The target is succinate-semialdehyde dehydrogenase [NADP+] from Pseudomonadota: METVANFIHGECVTGSGQRIQAIFNPATGEQIRQVVMSTAQETERAIAAAQQAFAAWSRQSPLKRARVLFRFKALLEQNMDSLARLVSEEHGKVYSDAVGELTRGLEVVEFACGIPHLQKGEHSANVGTGVDSHSLMQPLGVCAGVTPFNFPAMVPMWMFPIALATGNTFVLKPSEKDPSLPLALAKLLKEAGLPDGVFNVVQGDKEAVDVLLTDPRVQAVSFVGSTPIAEYIYQTASAHGKRCQALAGRKTTAF

The starting nanobody, numbered sequentially along the chain: QVQLVESGGGLVQAGDSLTLSCAASGRTFSLNAMGWFRQHPGKEREFVASINWTGDSTYYADSVKGRFTISRDDVKNMVYLQMNSLKPEDTAVYYCAASDSAYAGRLSELKNYWGQGTQVTVSS

Co-folded model of the target and the binder:
Amino acid sequence: METVANFIHGECVTGSGQRIQAIFNPATGEQIRQVVMSTAQETERAIAAAQQAFAAWSRQSPLKRARVLFRFKALLEQNMDSLARLVSEEHGKVYSDAVGELTRGLEVVEFACGIPHLQKGEHSANVGTGVDSHSLMQPLGVCAGVTPFNFPAMVPMWMFPIALATGNTFVLKPSEKDPSLPLALAKLLKEAGLPDGVFNVVQGDKEAVDVLLTDPRVQAVSFVGSTPIAEYIYQTASAHGKRCQALAGRKTTAF
Amino acid sequence: QVQLVESGGGLVQAGDSLTLSCAASGRTFSLNAMGWFRQHPGKEREFVASINWTGDSTYYADSVKGRFTISRDDVKNMVYLQMNSLKPEDTAVYYCAASDSAYAGRLSELKNYWGQGTQVTVSS
Repeated sequence: METVANFIHGECVTGSGQRIQAIFNPATGEQIRQVVMSTAQETERAIAAAQQAFAAWSRQSPLKRARVLFRFKALLEQNMDSLARLVSEEHGKVYSDAVGELTRGLEVVEFACGIPHLQKGEHSANVGTGVDSHSLMQPLGVCAGVTPFNFPAMVPMWMFPIALATGNTFVLKPSEKDPSLPLALAKLLKEAGLPDGVFNVVQGDKEAVDVLLTDPRVQAVSFVGSTPIAEYIYQTASAHGKRCQALAGRKTTAF
Repeated sequence: QVQLVESGGGLVQAGDSLTLSCAASGRTFSLNAMGWFRQHPGKEREFVASINWTGDSTYYADSVKGRFTISRDDVKNMVYLQMNSLKPEDTAVYYCAASDSAYAGRLSELKNYWGQGTQVTVSS
């Protein structure tokens, strides 16, 4: 039975925890893979990798960061069939819906590629005076995303490309029910030239999520999922001083 | 154009080792399972080994288990087959294969892409 790995500091790393969850193809009802629920320690290692990578990535020019995202977009397009099959196998949606989901995610990657032009129009620190009050355009640090079963590709792609383009590093905790697609995104980011540690994937459940919500190195958390979990995440992240966006259900359309 | 190109075949003696290489071009296969098949004279191709997209799951035919090792290098877009303790019955044309799937446990899924083959001949 094949196991879906974590992606930490540029490497696929099989989880070392004791809790294992089956992954089913919902269309057939058959178990097709498994995933190890990451421990708090493994999640802390992913955060440490992201923190370590932040200084160099945040100092990279916006145009050079955007070039990585352009290469990532091209790799996503080249690998659409492989990506859509991963979505279909673990979520159970038909191939055309999987392609549609990925296509919507690609639109956000394309938007993220354009972020240097937006920042250049609003940012004057490098053009003469040396004074700039647009602190909202500066990177925050390590960002985390917690994403749902129903959109294993689109929802992560709403979160991390924008964060990366603006100089942040990222730790993604995808749904343990369909975790393979997010791991594929991490591999393609590395292939696109993203430095190790800038994007990480931690497979798991509440134990991993609680670390992302409470570790002082994590500056921002984004969540999409059920209302009770959104409330918990918002309250916990806010209590630990993090910027938090917690969106509940399909009715939430803050696009 | 997508191509898989095998190399490293040749004539060797029983007990020798060989390393086969498979160079992929035209696309990367970092999201894909890869494998090796072989074809004995007058027979159908048979499964030899496969490796999943992360390299952490490998599968072997019983006839080669313990003697052959499959590996991959996604940076170079390469797959390797280390063949130790070769026997005359290992004589075959060896083909590199790739899947559109990331996972390597199903033989039918390793038949989406094929190389041209490299001859391995093991003499007594």

All structures and binding effects here are computed predictions, and none comes from an experiment.

## Mutant 1: S30Y+L31F+Y103G

In the starting baseline, binder S30 hydrogen-bonds to target K187 and E191, and L31 sits against the target's helices around L83 and L188. Binder Y103 rests on target E2 and R33 and hydrogen-bonds to S180. With these changes, predicted binding is far weaker. No reliable pose emerges, so the loss can't be pinned on any one change.

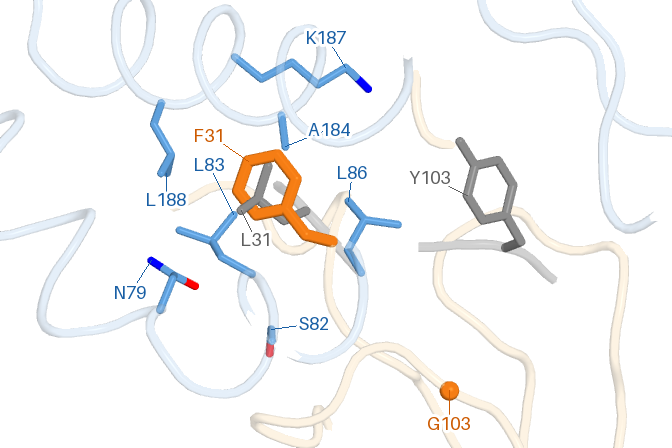
L31F and Y103G (old side chains gray, new orange) with target residues including L83, L86 and K187 (blue). The close-ups each come from a single predicted structure, whose polar contacts are dashed; the text goes by what most predictions agree on, which may be fewer bonds.

## Mutant 2: S30E+Y103K+R106Y

This mutant replaces the same serine and tyrosine, plus R106 in CDR3, which only grazes target I32. The prediction marks it as strongly affinity-reducing. Its placement is uncertain, though losing the serine and tyrosine contacts may contribute.

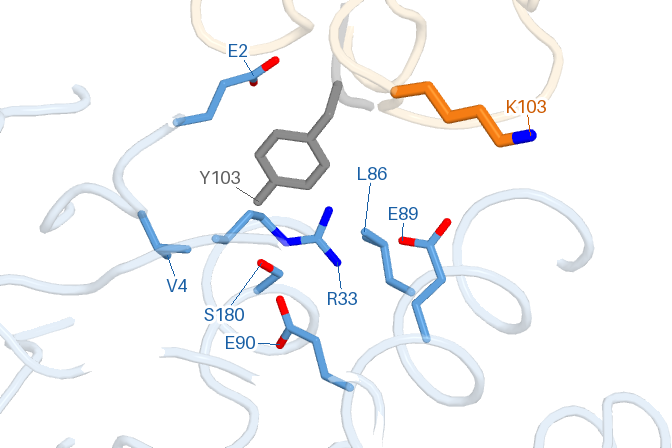
Y103K overlaid on the baseline pose, with target E2, R33, L86 and S180.

## Mutant 3: R27N+S30Q+N52K

Besides S30, this changes R27, which brushes target Q78, N79 and S82, and N52, which hydrogen-bonds to target E2. The mutant is expected to lose much of its affinity. Lysine might seem a natural partner for that glutamate, but there is no dependable pose to check.

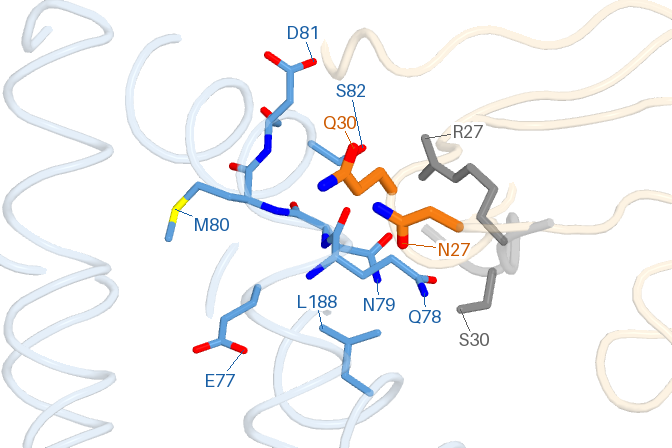
S30Q and R27N overlaid on the baseline pose, with target Q78, N79 and S82.

## Mutant 4: W53F

W53 in CDR2 lies along target helix residues S180, L183, A184 and K187, and its backbone hydrogen-bonds to that lysine. When you put in phenylalanine, predicted affinity rises, making this the new baseline.

The smaller ring keeps all those contacts except target S180, against which binder Y103 now packs. Phenylalanine may leave its neighbor more room, apparently outweighing the contacts binder T28 loses with target E191.

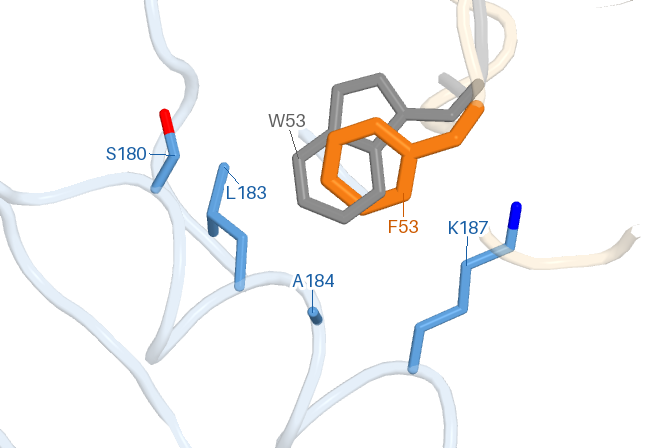
W53F with target S180, L183, A184 and K187.

## Mutant 5: S30V+N32Q+E109D

Binder S30 still bonds to target K187 and E191, while binder N32 skims target S82 and binder E109 has no lasting contact. The takeaway is that predicted binding holds about steady, so the baseline stays.

V30 loses the serine's hydrogen bonds, but Q32 bonds to target S82, and binder R27 and T28 bond to target N79 and E191, respectively. These gains and losses may cancel.

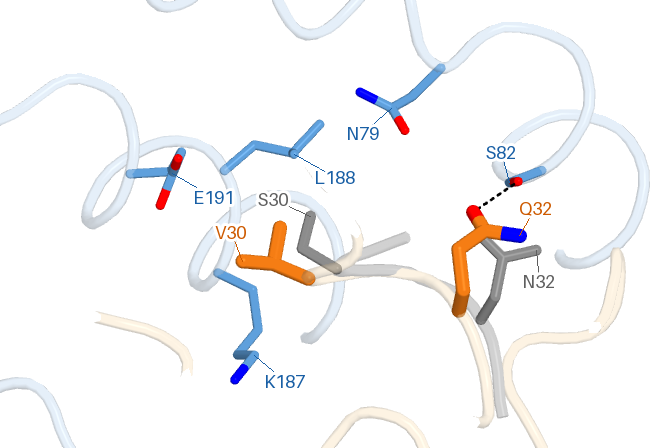
S30V and N32Q with target S82, K187 and E191.

## Mutant 6: S30V+N52D+A102F

The hydrogen-bonding S30 and N52 change together with A102, a CDR3 residue resting on target L86. Modelled binding is much weaker than in the baseline. Without a trustworthy pose, contacts can't explain why.

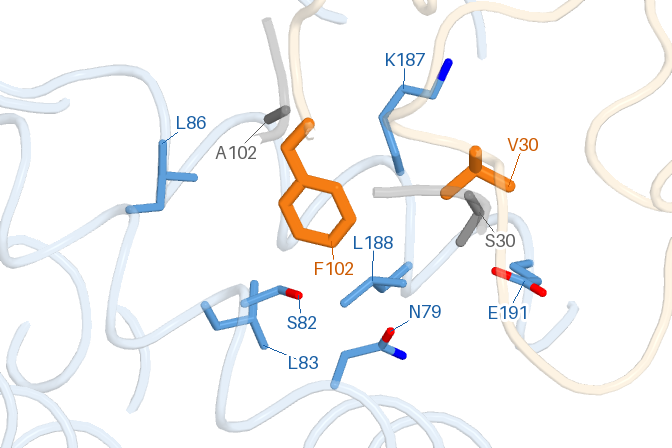
S30V and A102F with target L83, L86, K187 and E191.

## Mutant 7: N52D+A102F+L107M

Again N52 starts out bonded to target E2 and A102 against target L86, while binder L107 makes no stable contact. This combination is computed to be sharply affinity-reducing.

D52 puts a negative charge near target E2. F102 spreads over target S82, L83 and L86, and binder L31 loses the first two of these. Repulsion, crowding by the rigid ring, or both could be responsible.

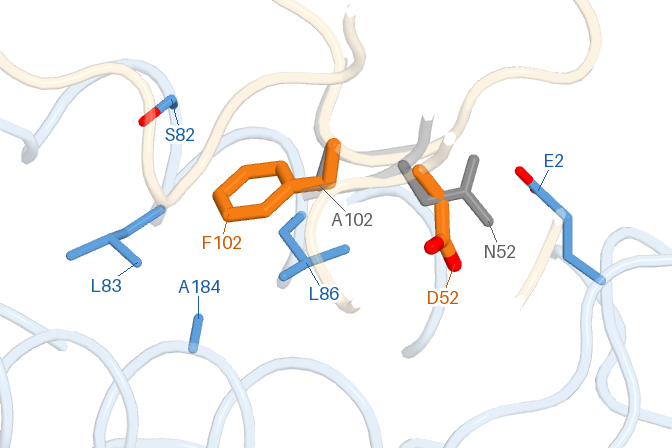
A102F and N52D with target E2, S82, L83 and L86.

## Mutant 8: S30Q

Here only S30, the CDR1 partner of target K187 and E191, changes. The mutant is predicted to lose affinity.

Glutamine keeps the hydrogen bonds and adds packing against both residues, so the local contacts don't explain the loss. Binder Y103 does lose target L86, which may reflect a shift in how the nanobody sits.

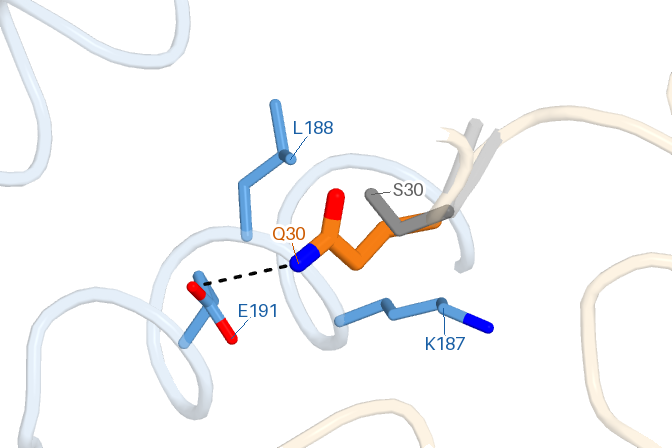
S30Q with target K187, L188 and E191.

## Mutant 9: S30V+D56S+L107M

Alongside S30 and the noncontacting L107, this changes D56 in CDR2, which lightly touches target A5, C12 and T14. When you make these changes, computed affinity rises, and all three enter the baseline.

V30 keeps the backbone bond to target K187, S56 bonds to the backbone of target T3, and M107 still makes no steady contact. A small neutral hydroxyl may suit this edge better than a carboxylate, but no mutant isolates D56S.

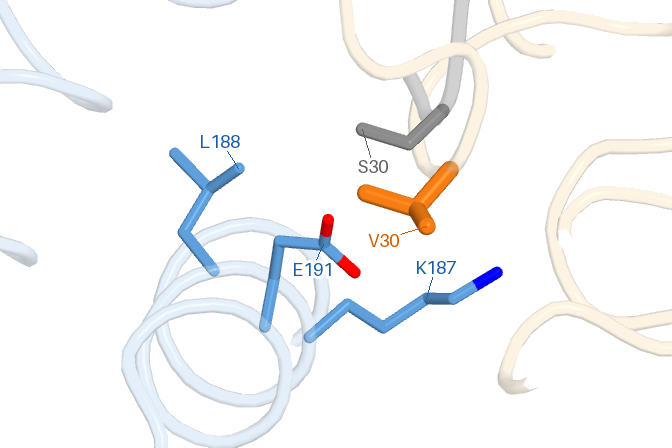
S30V with target K187, L188 and E191.

## Mutant 10: Y103R

Binder Y103 now nestles among target E2, R33, L86 and S180, hydrogen-bonding to the last. The takeaway is that predicted binding deteriorates badly.

No convincing pose remains, and this time a single change is responsible. Arginine probably can't reproduce the ring's packing, and target R33 may repel it.

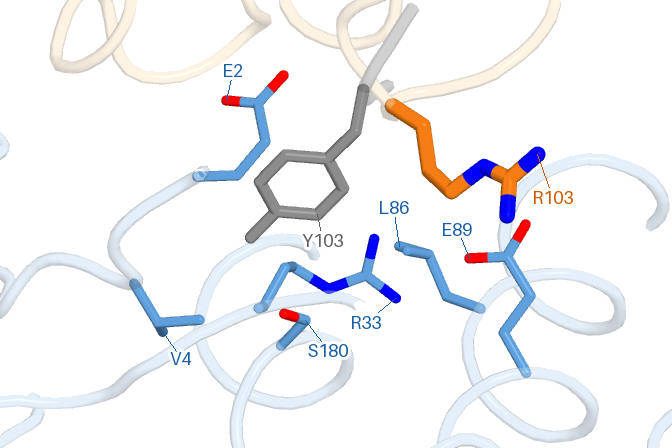
Y103R overlaid on the baseline pose, with target E2, R33, L86 and S180.

## Mutant 11: N32Q+N52D+A102M

In the baseline, binder N32 has no steady partner, N52 bonds to target E2, and A102 just reaches target L86. In this mutant, predicted binding is stronger, and all three changes carry forward.

M102 packs against target S82, L83, L86 and A184, while neither Q32 nor D52 holds a contact. Binder S56 also switches its bond to target T14. Flexible methionine filling a largely hydrophobic patch is the likeliest explanation, though it isn't tested alone. D52 appears tolerable here, where it lacks the close approach to target E2 seen in mutant 7.

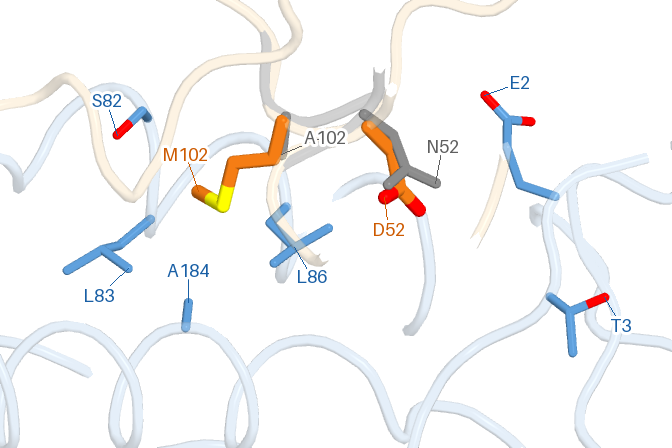
A102M and N52D with target E2, S82, L83, L86 and A184.

## Mutant 12: F53L+Y103L+G105P

Binder F53 covers target L183, A184 and K187, binder Y103 keeps its earlier contacts, and the backbone of G105 bonds to target E2. The prediction labels this set severely affinity-reducing.

The pose is unresolved. Losing both rings could be costly, as could proline, which restricts the backbone and has no amide hydrogen to donate.

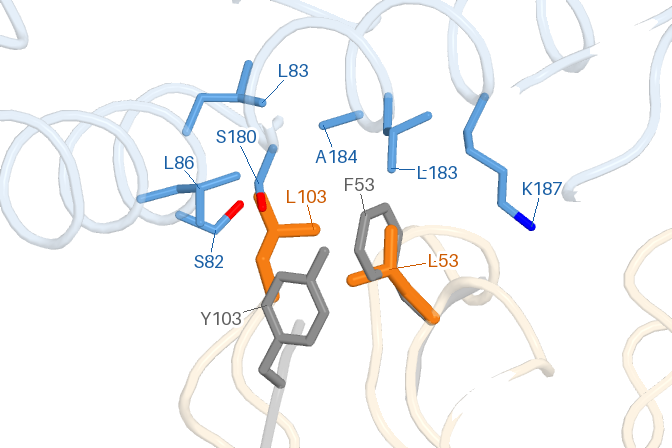
Y103L and F53L overlaid on the baseline pose, with target L86, S180, L183 and K187.

## Mutant 13: D52A+T54V+G105M

Binder D52 has no regular partner, T54 leans on target C12 and L183, and G105 bonds to target E2. This mutant is expected to lose a great deal of affinity. It gives no reliable pose, so the idea that CDR3 needs glycine's flexibility remains a guess.

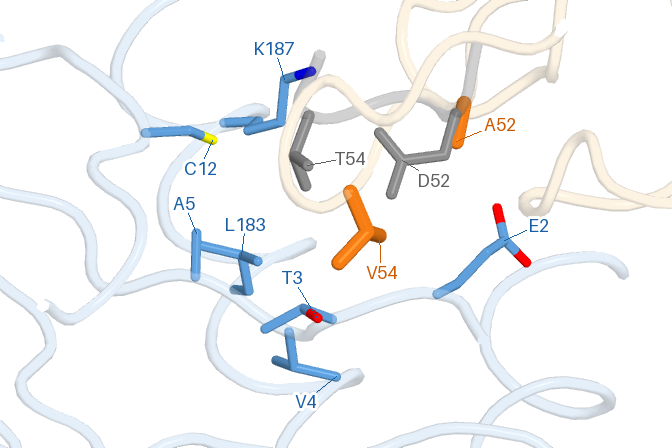
T54V and D52A with target E2, C12 and L183.

## Mutant 14: F53L+S57L+Y103R

Both aromatic residues change again, along with S57, which touches target E2 and bonds to the backbone of target T3. When you put these in, modelled affinity falls steeply. No clear pose emerges, and given mutant 10, Y103R alone could account for that.

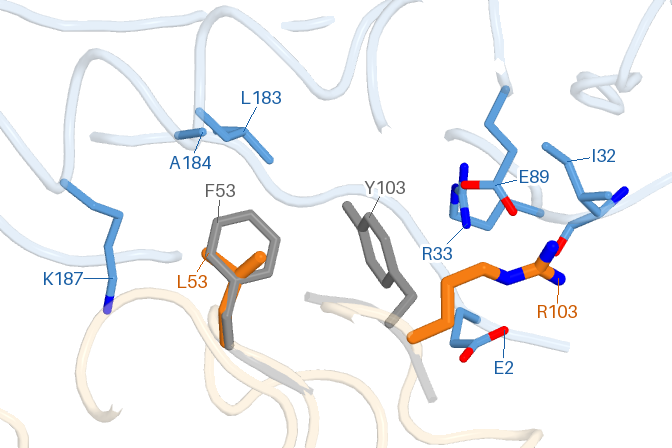
Y103R and F53L overlaid on the baseline pose, with target E2, R33, L183 and K187.

## What the target wants

The best design is mutant 11, which carries S30V+N32Q+N52D+W53F+D56S+A102M+L107M. It has a confidently modelled interface and is predicted to bind far better than the start.

Its sequence: QVQLVESGGGLVQAGDSLTLSCAASGRTFVLQAMGWFRQHPGKEREFVASIDFTGSSTYYADSVKGRFTISRDDVKNMVYLQMNSLKPEDTAVYYCAASDSMYAGRMSELKNYWGQGTQVTVSS

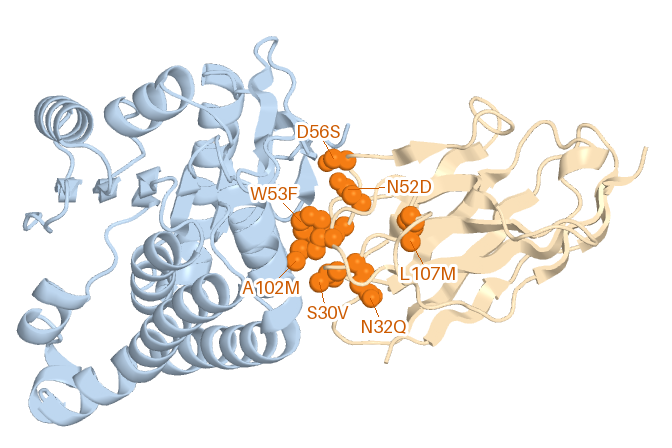
The final complex, with the target pale blue, the binder pale orange and the changed side chains as orange spheres.

The predictions favor hydrophobic packing on the target's helices: leucine at binder position 31, phenylalanine over tryptophan at 53, and probably methionine at 102. They also favor tyrosine at 103, which spans target E2, R33, L86 and S180.

Polar contacts surround this core, although none is shown individually to be essential. Binder S57, Y59 and G105 hold the target's N-terminus, S56 bonds to target T14, and framework D74 forms a salt bridge with target K187.

The clearest changes to avoid are arginine at 103 and glutamine at 30, where serine and valine both appear workable. Phenylalanine at 102, leucine at 53 and replacements for G105 also fare poorly in the predictions, but they are only tried alongside other changes.